A binder at this site had to satisfy a chemically mixed surface, made largely of loops, where acidic side chains and exposed backbone groups lay beside proline, valine and phenylalanine. Covering the nonpolar groups would release water favorably, but any polar group buried with them would need a new partner. The target was a predicted CoA-binding protein from Clostridiaceae, possibly a single domain of it, and the binder was a nanobody. All structures and binding outcomes described here were computed, not measured.

Target sequence: MEAKDFLKYKNWVVAGDVLNEMKYAGRIYQKLNRRGYHVAGLHPKEENPSVFKSFQDLEGEDVKYEVLNLVINPTRGLEIVQDAEAYGIKMVLAQPGARSYEIQDFCVKHGMEYVEGCTLVELSY

Starting nanobody: QLQLVESGGGLVQAGGSMRLSCAASRNVPFDAVGWHRQAPGKQRELVAKILRTSISYADSVKGRFTISRDNTKNTVYLQMNSLKVEDTAVYYCAAAKKGASSAYWGQGTQVTVSS

Residues were numbered sequentially along each chain, not by an antibody scheme. In the starting model, the binder's three complementarity-determining loops (CDRs) met the target's Pro49 to Phe52 segment through Ala32, Lys49, Leu51, Ala94 and Ala96. CDR2 also reached the target's acidic Asp57, Glu61 and Asp62, and framework Arg44 formed a salt bridge with target Glu47. Each step was made on, and compared with, the best design up to that point, termed the working design.

## Step 1: Gly99 and Ala100

CDR3 received leucine in place of Gly99 and asparagine in place of Ala100. The glycine backbone had hydrogen-bonded to target Gln30, while the alanine had only grazed target Leu19, Asn48 and Ser50. Owing to these replacements, the modelled complex strengthened, and the variant became the working design.

Leu99 packed against target Ala40 and Phe52, and Asn100 against target Val18 and Tyr29. The backbones of binder Asn100 and Ser101 bonded to target Ser50, the latter also to Asn48. Together these contacts probably outweighed those lost at binder Arg52 and Thr53.

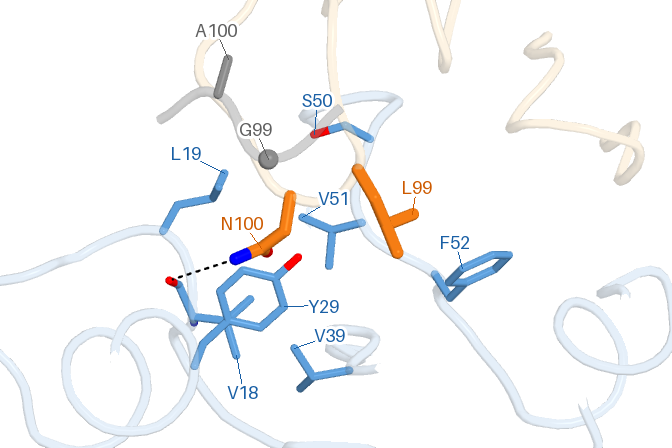
Leucine in place of Gly99 and asparagine in place of Ala100 (old gray, new orange) near target Tyr29, Ser50 and Phe52 (blue), with the old binder laid onto the new pose. Only one of the repeated predictions is pictured each time, with dashes for its possible hydrogen bonds; the text follows the consensus of the predictions, so the two can differ.

## Step 2: Thr53 and Asn100

Arginine was put in place of CDR2 Thr53, which had bonded to the target's Gly60 backbone, and glycine in place of Asn100, which had lain against target Val18 and Tyr29. As a result, predicted affinity decreased sharply, and the pair was dropped. Arg53 formed a salt bridge with target Asp62, while Gly100 kept only the backbone bonds. Lost packing and a more flexible CDR3 may have been responsible, although the replacements were not separated.

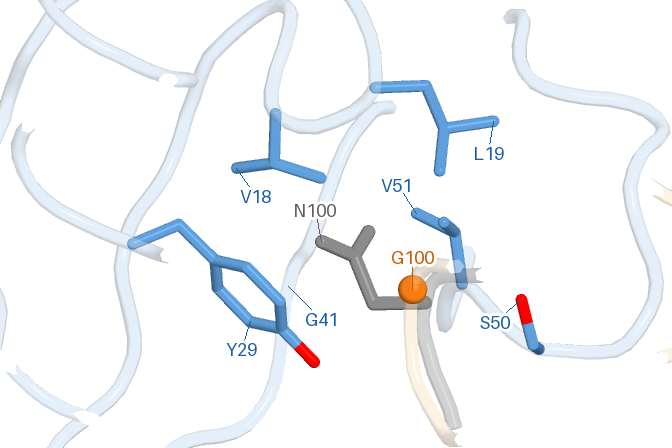
Glycine in place of Asn100, near target Val18, Tyr29 and Ser50.

## Step 3: Asn100 and Ser102

CDR3 took tryptophan in place of Asn100, beside target Val18 and Tyr29, and asparagine in place of Ser102, which had brushed target Asn48. Following these replacements, the complex showed impaired predicted binding, and neither was kept. Trp100 spread over target Tyr29, Ala40, Gly41 and Phe52, while Asn102 stayed peripheral. Binder Lys49 and Ser54 each lost a bond to the target backbone, suggesting that the interface had shifted.

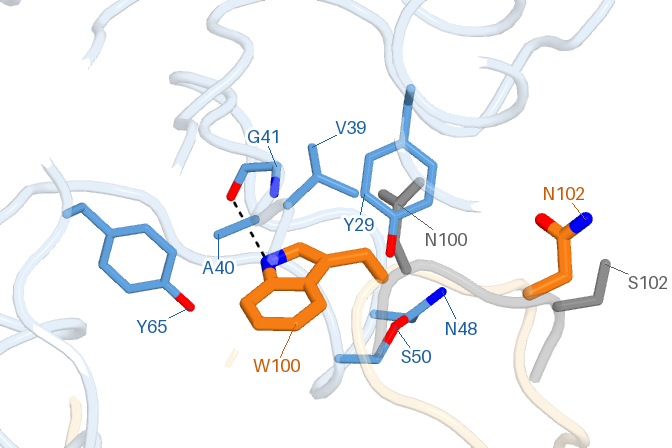
Tryptophan in place of Asn100 and asparagine in place of Ser102, near target Tyr29, Gly41 and Asn48.

## Step 4: Ala32 and Leu99

Leucine was placed at CDR1 Ala32, which had rested on target Pro49 and Ser50, with phenylalanine in place of Leu99, which had covered target Ala40 and Phe52. This variant lost much of its predicted affinity and was discarded. No reliable bound arrangement emerged, so crowding by the larger side chains remained a conjecture.

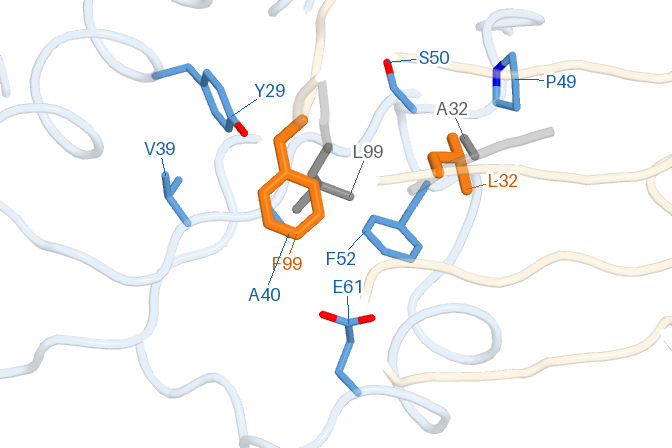
Leucine in place of Ala32 and phenylalanine in place of Leu99, with target Ala40, Pro49, Ser50 and Phe52.

## Step 5: Asn100

Tryptophan in place of Asn100, the neighbor of target Val18 and Tyr29, was tested alone. As a result, predicted affinity toward the target was partly lost, and asparagine stayed. The indole packed broadly, reaching target Leu42, Val51 and Phe52, but binder His36, Lys49 and Thr53 lost bonds to the target backbone. Accommodating the ring probably cost more than its packing returned.

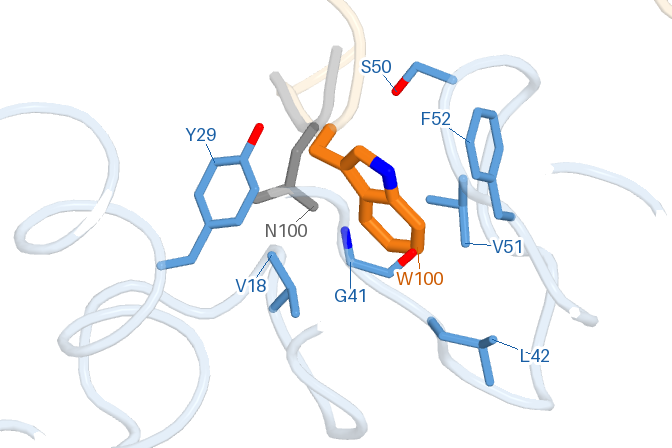
Tryptophan in place of Asn100, near target Tyr29, Leu42 and Phe52.

## Step 6: Lys49 and Leu51

CDR2 received threonine in place of Lys49, which had bonded to the backbone of target Pro49 and Val51, and phenylalanine in place of Leu51, which had lain along target Ser50 to Phe52. Owing to this pair, the modelled complex weakened greatly, and the working design stood. The variant could not be positioned with confidence. Threonine may have been too short to reach the backbone, or phenylalanine too bulky to fit.

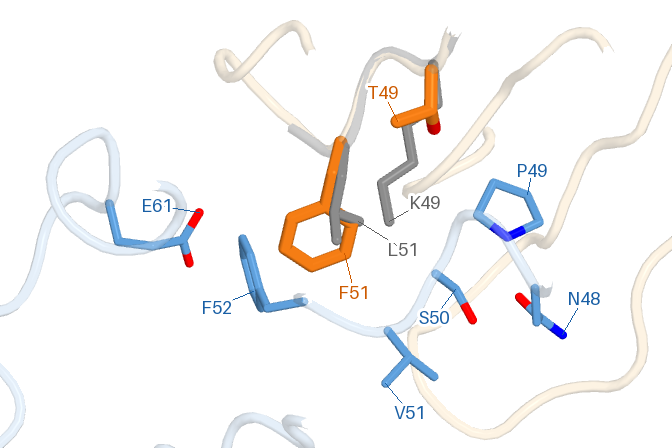
Threonine in place of Lys49 and phenylalanine in place of Leu51, laid onto the earlier pose beside target Pro49 to Phe52.

## Step 7: Asn100

Phenylalanine was tried in place of Asn100, which had contacted target Val18, Tyr29 and Ser50. As a result, computed affinity decreased, and the replacement was not kept. The ring reached target Ala40 and Phe52, but binder Leu99 lost both, and Lys49 lost its bond to target Pro49. The ring appeared to compete with its neighbor for the same surface.

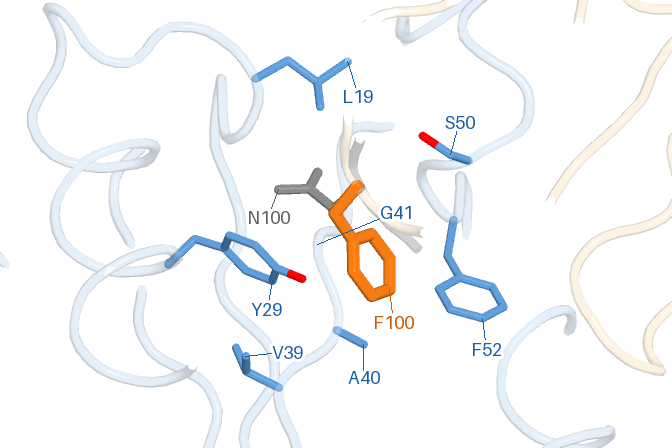
Phenylalanine in place of Asn100, near target Tyr29, Ala40 and Phe52.

## Step 8: Ser54

Asparagine was put in place of CDR2 Ser54, which had bonded to the backbone of target Asp57. Following this replacement, the complex showed essentially unchanged predicted binding, and serine was retained. Asn54 packed against Asp57 instead of bonding to it, apparently an even trade.

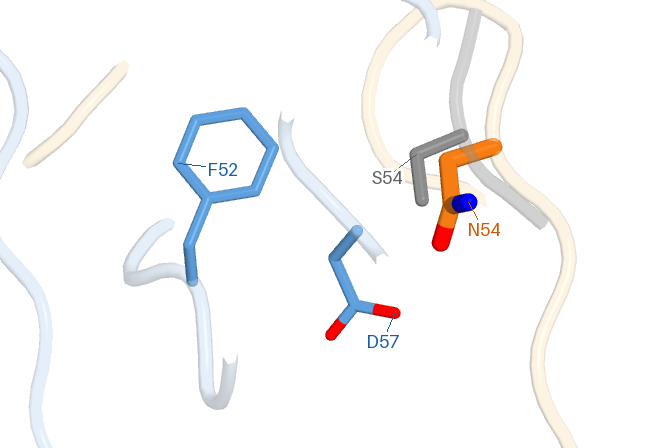
Asparagine in place of Ser54, near target Phe52 and Asp57.

## Step 9: Ser56

Threonine was introduced in place of CDR2 Ser56, which had made no persistent contact. The threonine variant gained predicted affinity and became the working design. Thr56 hydrogen-bonded to target Asp57, perhaps because its branched side chain held the hydroxyl in a more suitable orientation.

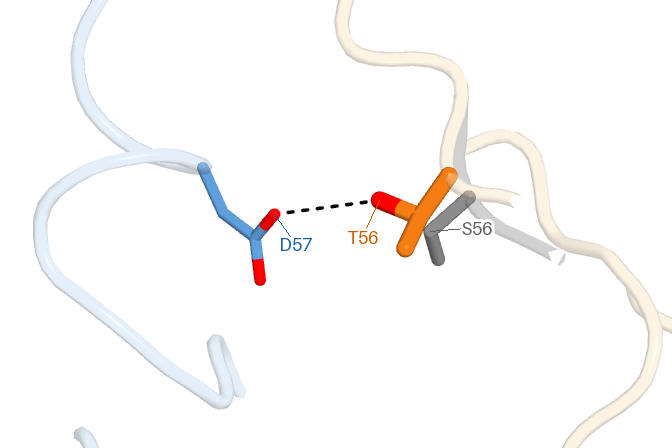
Threonine in place of Ser56, near target Asp57.

## Step 10: Leu99 and Asn100

Glycine in place of Leu99 and alanine in place of Asn100 restored the original CDR3. The leucine had covered target Ala40 and Phe52, and the asparagine had by now formed hydrogen bonds to target Tyr29 and the Gly41 backbone. As a result of the reversion, computed affinity toward the target fell, and it was rejected. Earlier bonds to target Gln30, Val39 and Glu61 returned, but the pair's packing and the backbone pairing with target Ser50 disappeared, supporting the interpretation of step 1.

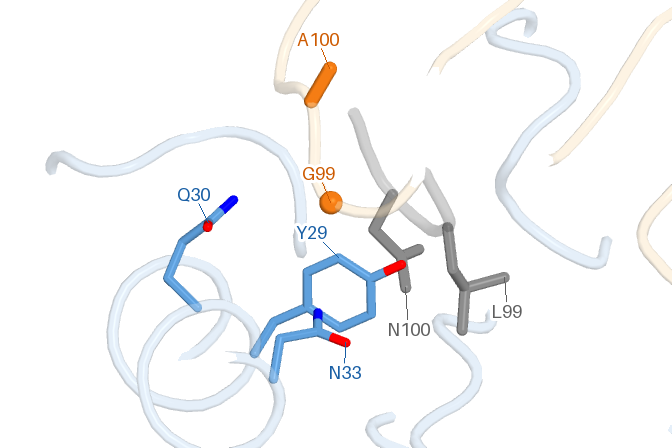
Glycine in place of Leu99 and alanine in place of Asn100 near target Tyr29, Gln30 and Asn33, with the old binder laid onto the new pose.

## Step 11: Ser101

Histidine was put in place of CDR3 Ser101, whose backbone had bonded to target Asn48 and Ser50. Owing to this replacement, the complex was predicted to weaken markedly, and serine stayed. His101 kept those bonds, so the contacts did not explain the loss.

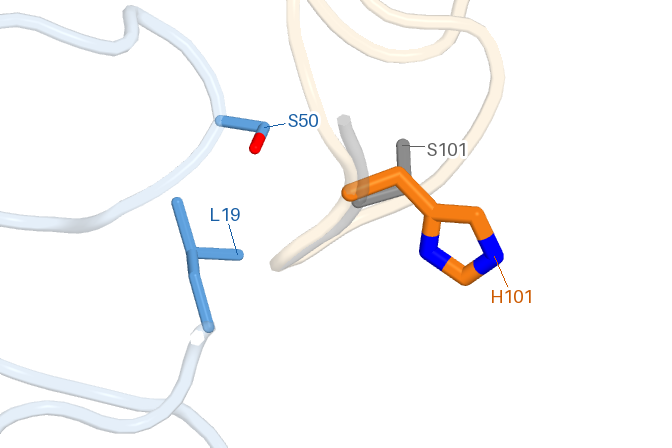
Histidine in place of Ser101, near target Leu19 and Ser50.

## Step 12: Leu51 and Arg52

CDR2 took serine in place of Leu51, which had covered target Ser50 to Phe52, and lysine in place of Arg52, then salt-bridged to target Glu61. As a result, predicted affinity decreased steeply, and both were dropped. No dependable pose was obtained. Loss of nonpolar surface was a plausible cause, as was altered salt-bridge geometry.

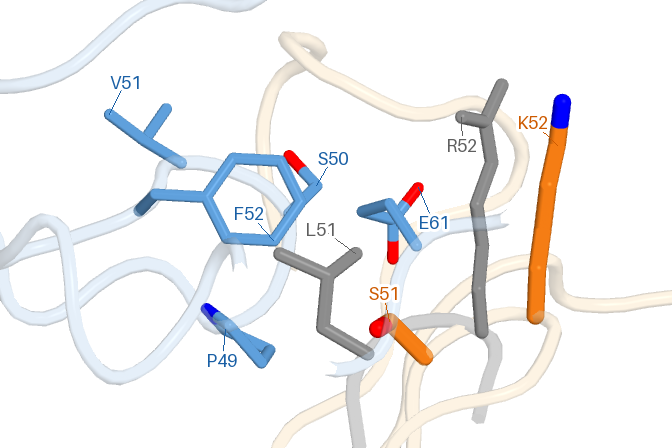
Serine in place of Leu51 and lysine in place of Arg52, with target Val51, Phe52 and Glu61.

## Step 13: Thr56 and Asn100

Serine returned in place of Thr56, the partner of target Asp57, with leucine in place of Asn100, the partner of target Tyr29 and Gly41. Following these replacements, the complex showed severely impaired predicted binding, and neither was adopted. Its geometry was uncertain. Because earlier designs had accommodated Ser56, suspicion fell on leucine's lack of a hydrogen-bonding side chain, though this was not tested alone.

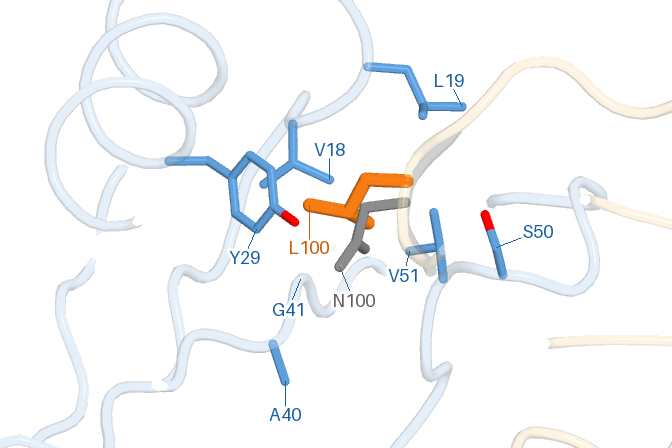
Leucine in place of Asn100, with target Tyr29, Gly41 and Ser50.

## Step 14: Arg52 and Ala94

Lysine in place of Arg52, which had paired with target Glu61, was combined with isoleucine in place of CDR3 Ala94, which had touched target Pro49. The variant lost predicted affinity heavily and was set aside. Lys52 scarcely reached Glu61, while Ile94 still met the proline. The missing salt bridge, the added bulk or both could have accounted for the decline.

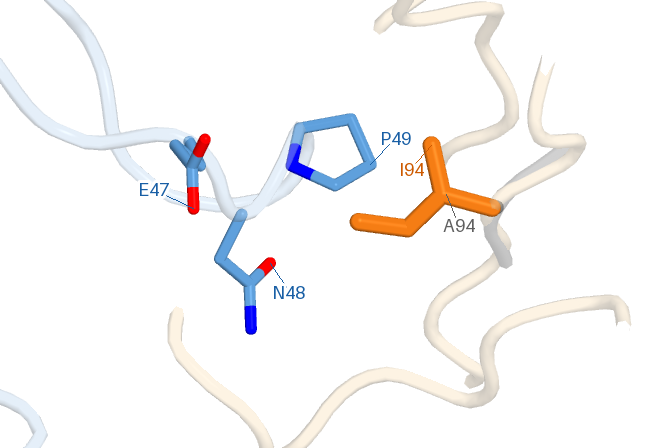
Isoleucine in place of Ala94, near target Glu47, Asn48 and Pro49.

## Step 15: Thr53 and Ser102

Arginine in place of Thr53, which had bonded to the target's Gly60 backbone, accompanied aspartate in place of Ser102, which had grazed target Asn48. As a result, predicted affinity toward the target was gained, and both entered the working design.

Arg53 kept the Gly60 bond and added a salt bridge to target Asp62. Asp102 remained marginal, while binder Ala103 came to rest on target Pro49. Charge pairing offered a likely explanation, although neither replacement was isolated, and the result pointed to glycine as the liability in step 2.

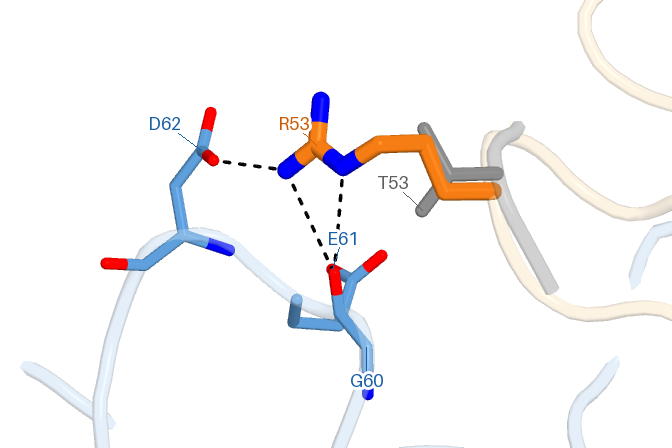
Arginine in place of Thr53, near target Gly60, Glu61 and Asp62.

## Step 16: Asp31

Glutamate was put in place of CDR1 Asp31, which had no stable contact with the target. Owing to this replacement, the modelled complex strengthened, and it was carried forward. Glu31 made no stable contact either, and binder Ser54 lost its bond to target Asp57, leaving the gain unexplained.

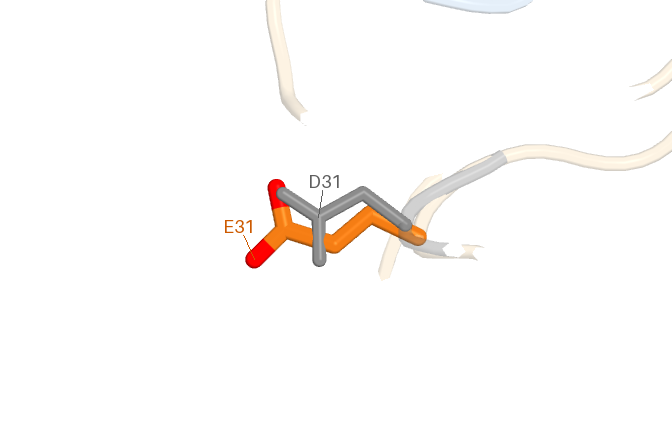
Glutamate in place of Asp31, with no target residue near enough to be drawn.

## Step 17: Leu99

Phenylalanine was tested alone in place of Leu99, which had packed against target Ala40 and Phe52. As a result, computed affinity decreased greatly, and leucine stayed. The ring touched the same residues, but binder Lys49 and Arg53 lost bonds to target Pro49 and Gly60, respectively. Despite new bonds elsewhere, the rigid ring may have seated the binder less favorably.

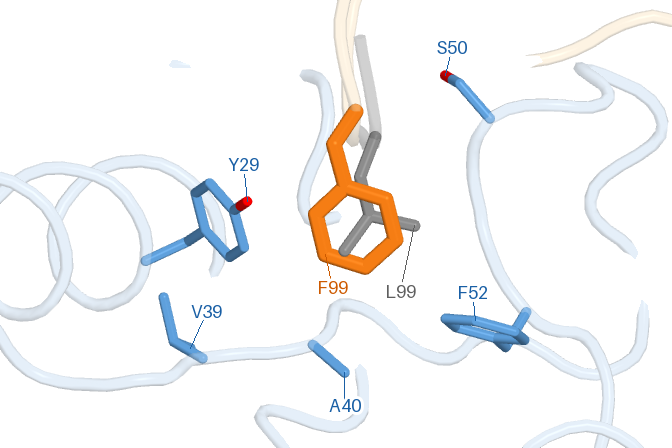
Phenylalanine in place of Leu99, near target Ala40 and Phe52.

## Step 18: Ser54

Tyrosine was introduced in place of Ser54, which had rested against target Asp57. Following this replacement, the complex showed strongly impaired predicted binding, and the working design was unchanged. Tyr54 reached target Asp57 and Gly60, but binder Leu46 and Leu51 lost contact with target Lys53 and Val51, respectively. The large ring possibly levered these surfaces apart.

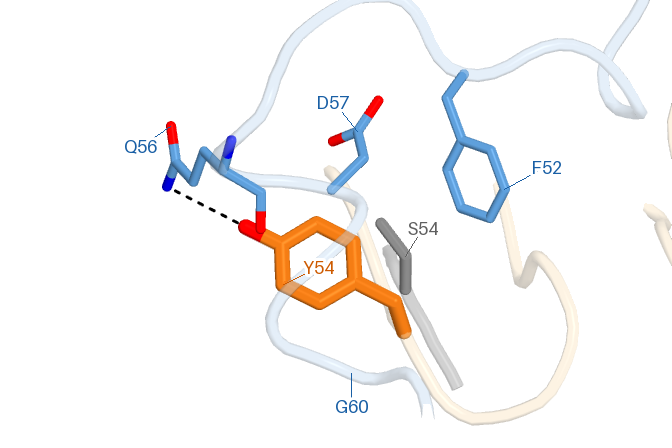
Tyrosine in place of Ser54, near target Asp57 and Gly60.

## Step 19: Ala95 and Lys98

CDR3 received asparagine in place of both Ala95 and Lys98, which had only skimmed target Pro49 and Ser50, respectively. This variant lost a great deal of predicted affinity and was not kept. Both asparagines stayed marginal, and binder Leu46 parted from target Lys53. These small changes did not readily explain so large an effect.

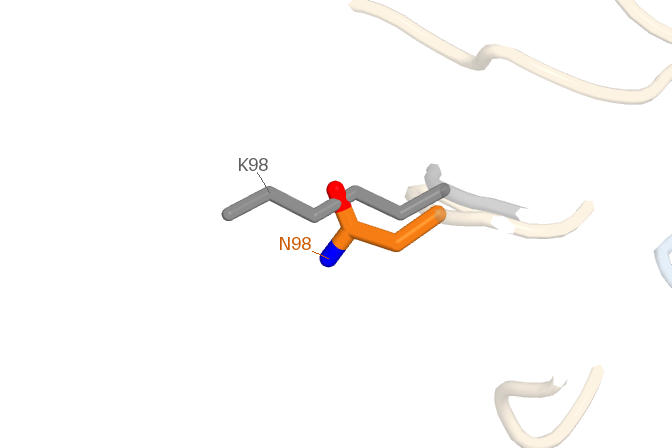
Asparagine in place of Lys98, with no target residue near enough to be drawn.

## The resulting design and the target's preferences

The best design was that of step 16, which had a confidently modelled interface and was predicted to bind far better than the start. It carried Glu31, Arg53, Thr56, Leu99, Asn100 and Asp102.

Final nanobody: QLQLVESGGGLVQAGGSMRLSCAASRNVPFEAVGWHRQAPGKQRELVAKILRRSITYADSVKGRFTISRDNTKNTVYLQMNSLKVEDTAVYYCAAAKKLNSDAYWGQGTQVTVSS

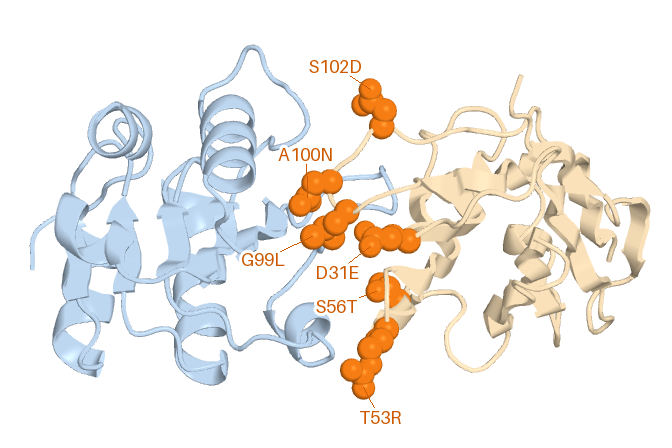
The final complex, with the target pale blue, the binder pale orange and side chains that differ from the start as orange spheres.

The predictions favored a binder that gripped the target's Glu47 to Phe52 loop through close packing and hydrogen bonds to its backbone. On the binder, small Ala32 and Ala94 met the proline, aliphatic Leu51 and Leu99 covered the phenylalanine, and His36, Lys49 and the main chain of Asn100 and Ser101 supplied the bonds. At position 100, a compact amide able to bond to target Tyr29 and Gly41 was preferred to aromatic rings that touched more surface.

Around this center, the favored design matched acids with arginines, pairing binder Arg44, Arg52 and Arg53 with target Glu47, Glu61 and Asp62. Serine or asparagine suited binder position 54. Threonine was preferred at 56, although its bond to target Asp57 was not among the final contacts, and glutamate at 31 for no evident reason.

The predictions disfavored rings at binder positions 54, 99, 100 and 101. Paired replacements also argued, less specifically, against enlarging Ala32 or Ala94 and against disturbing Lys49, Leu51, Arg52, Ala95 or Lys98. Added bulk that displaced existing hydrogen bonds or packing was consistently predicted to be a poor trade.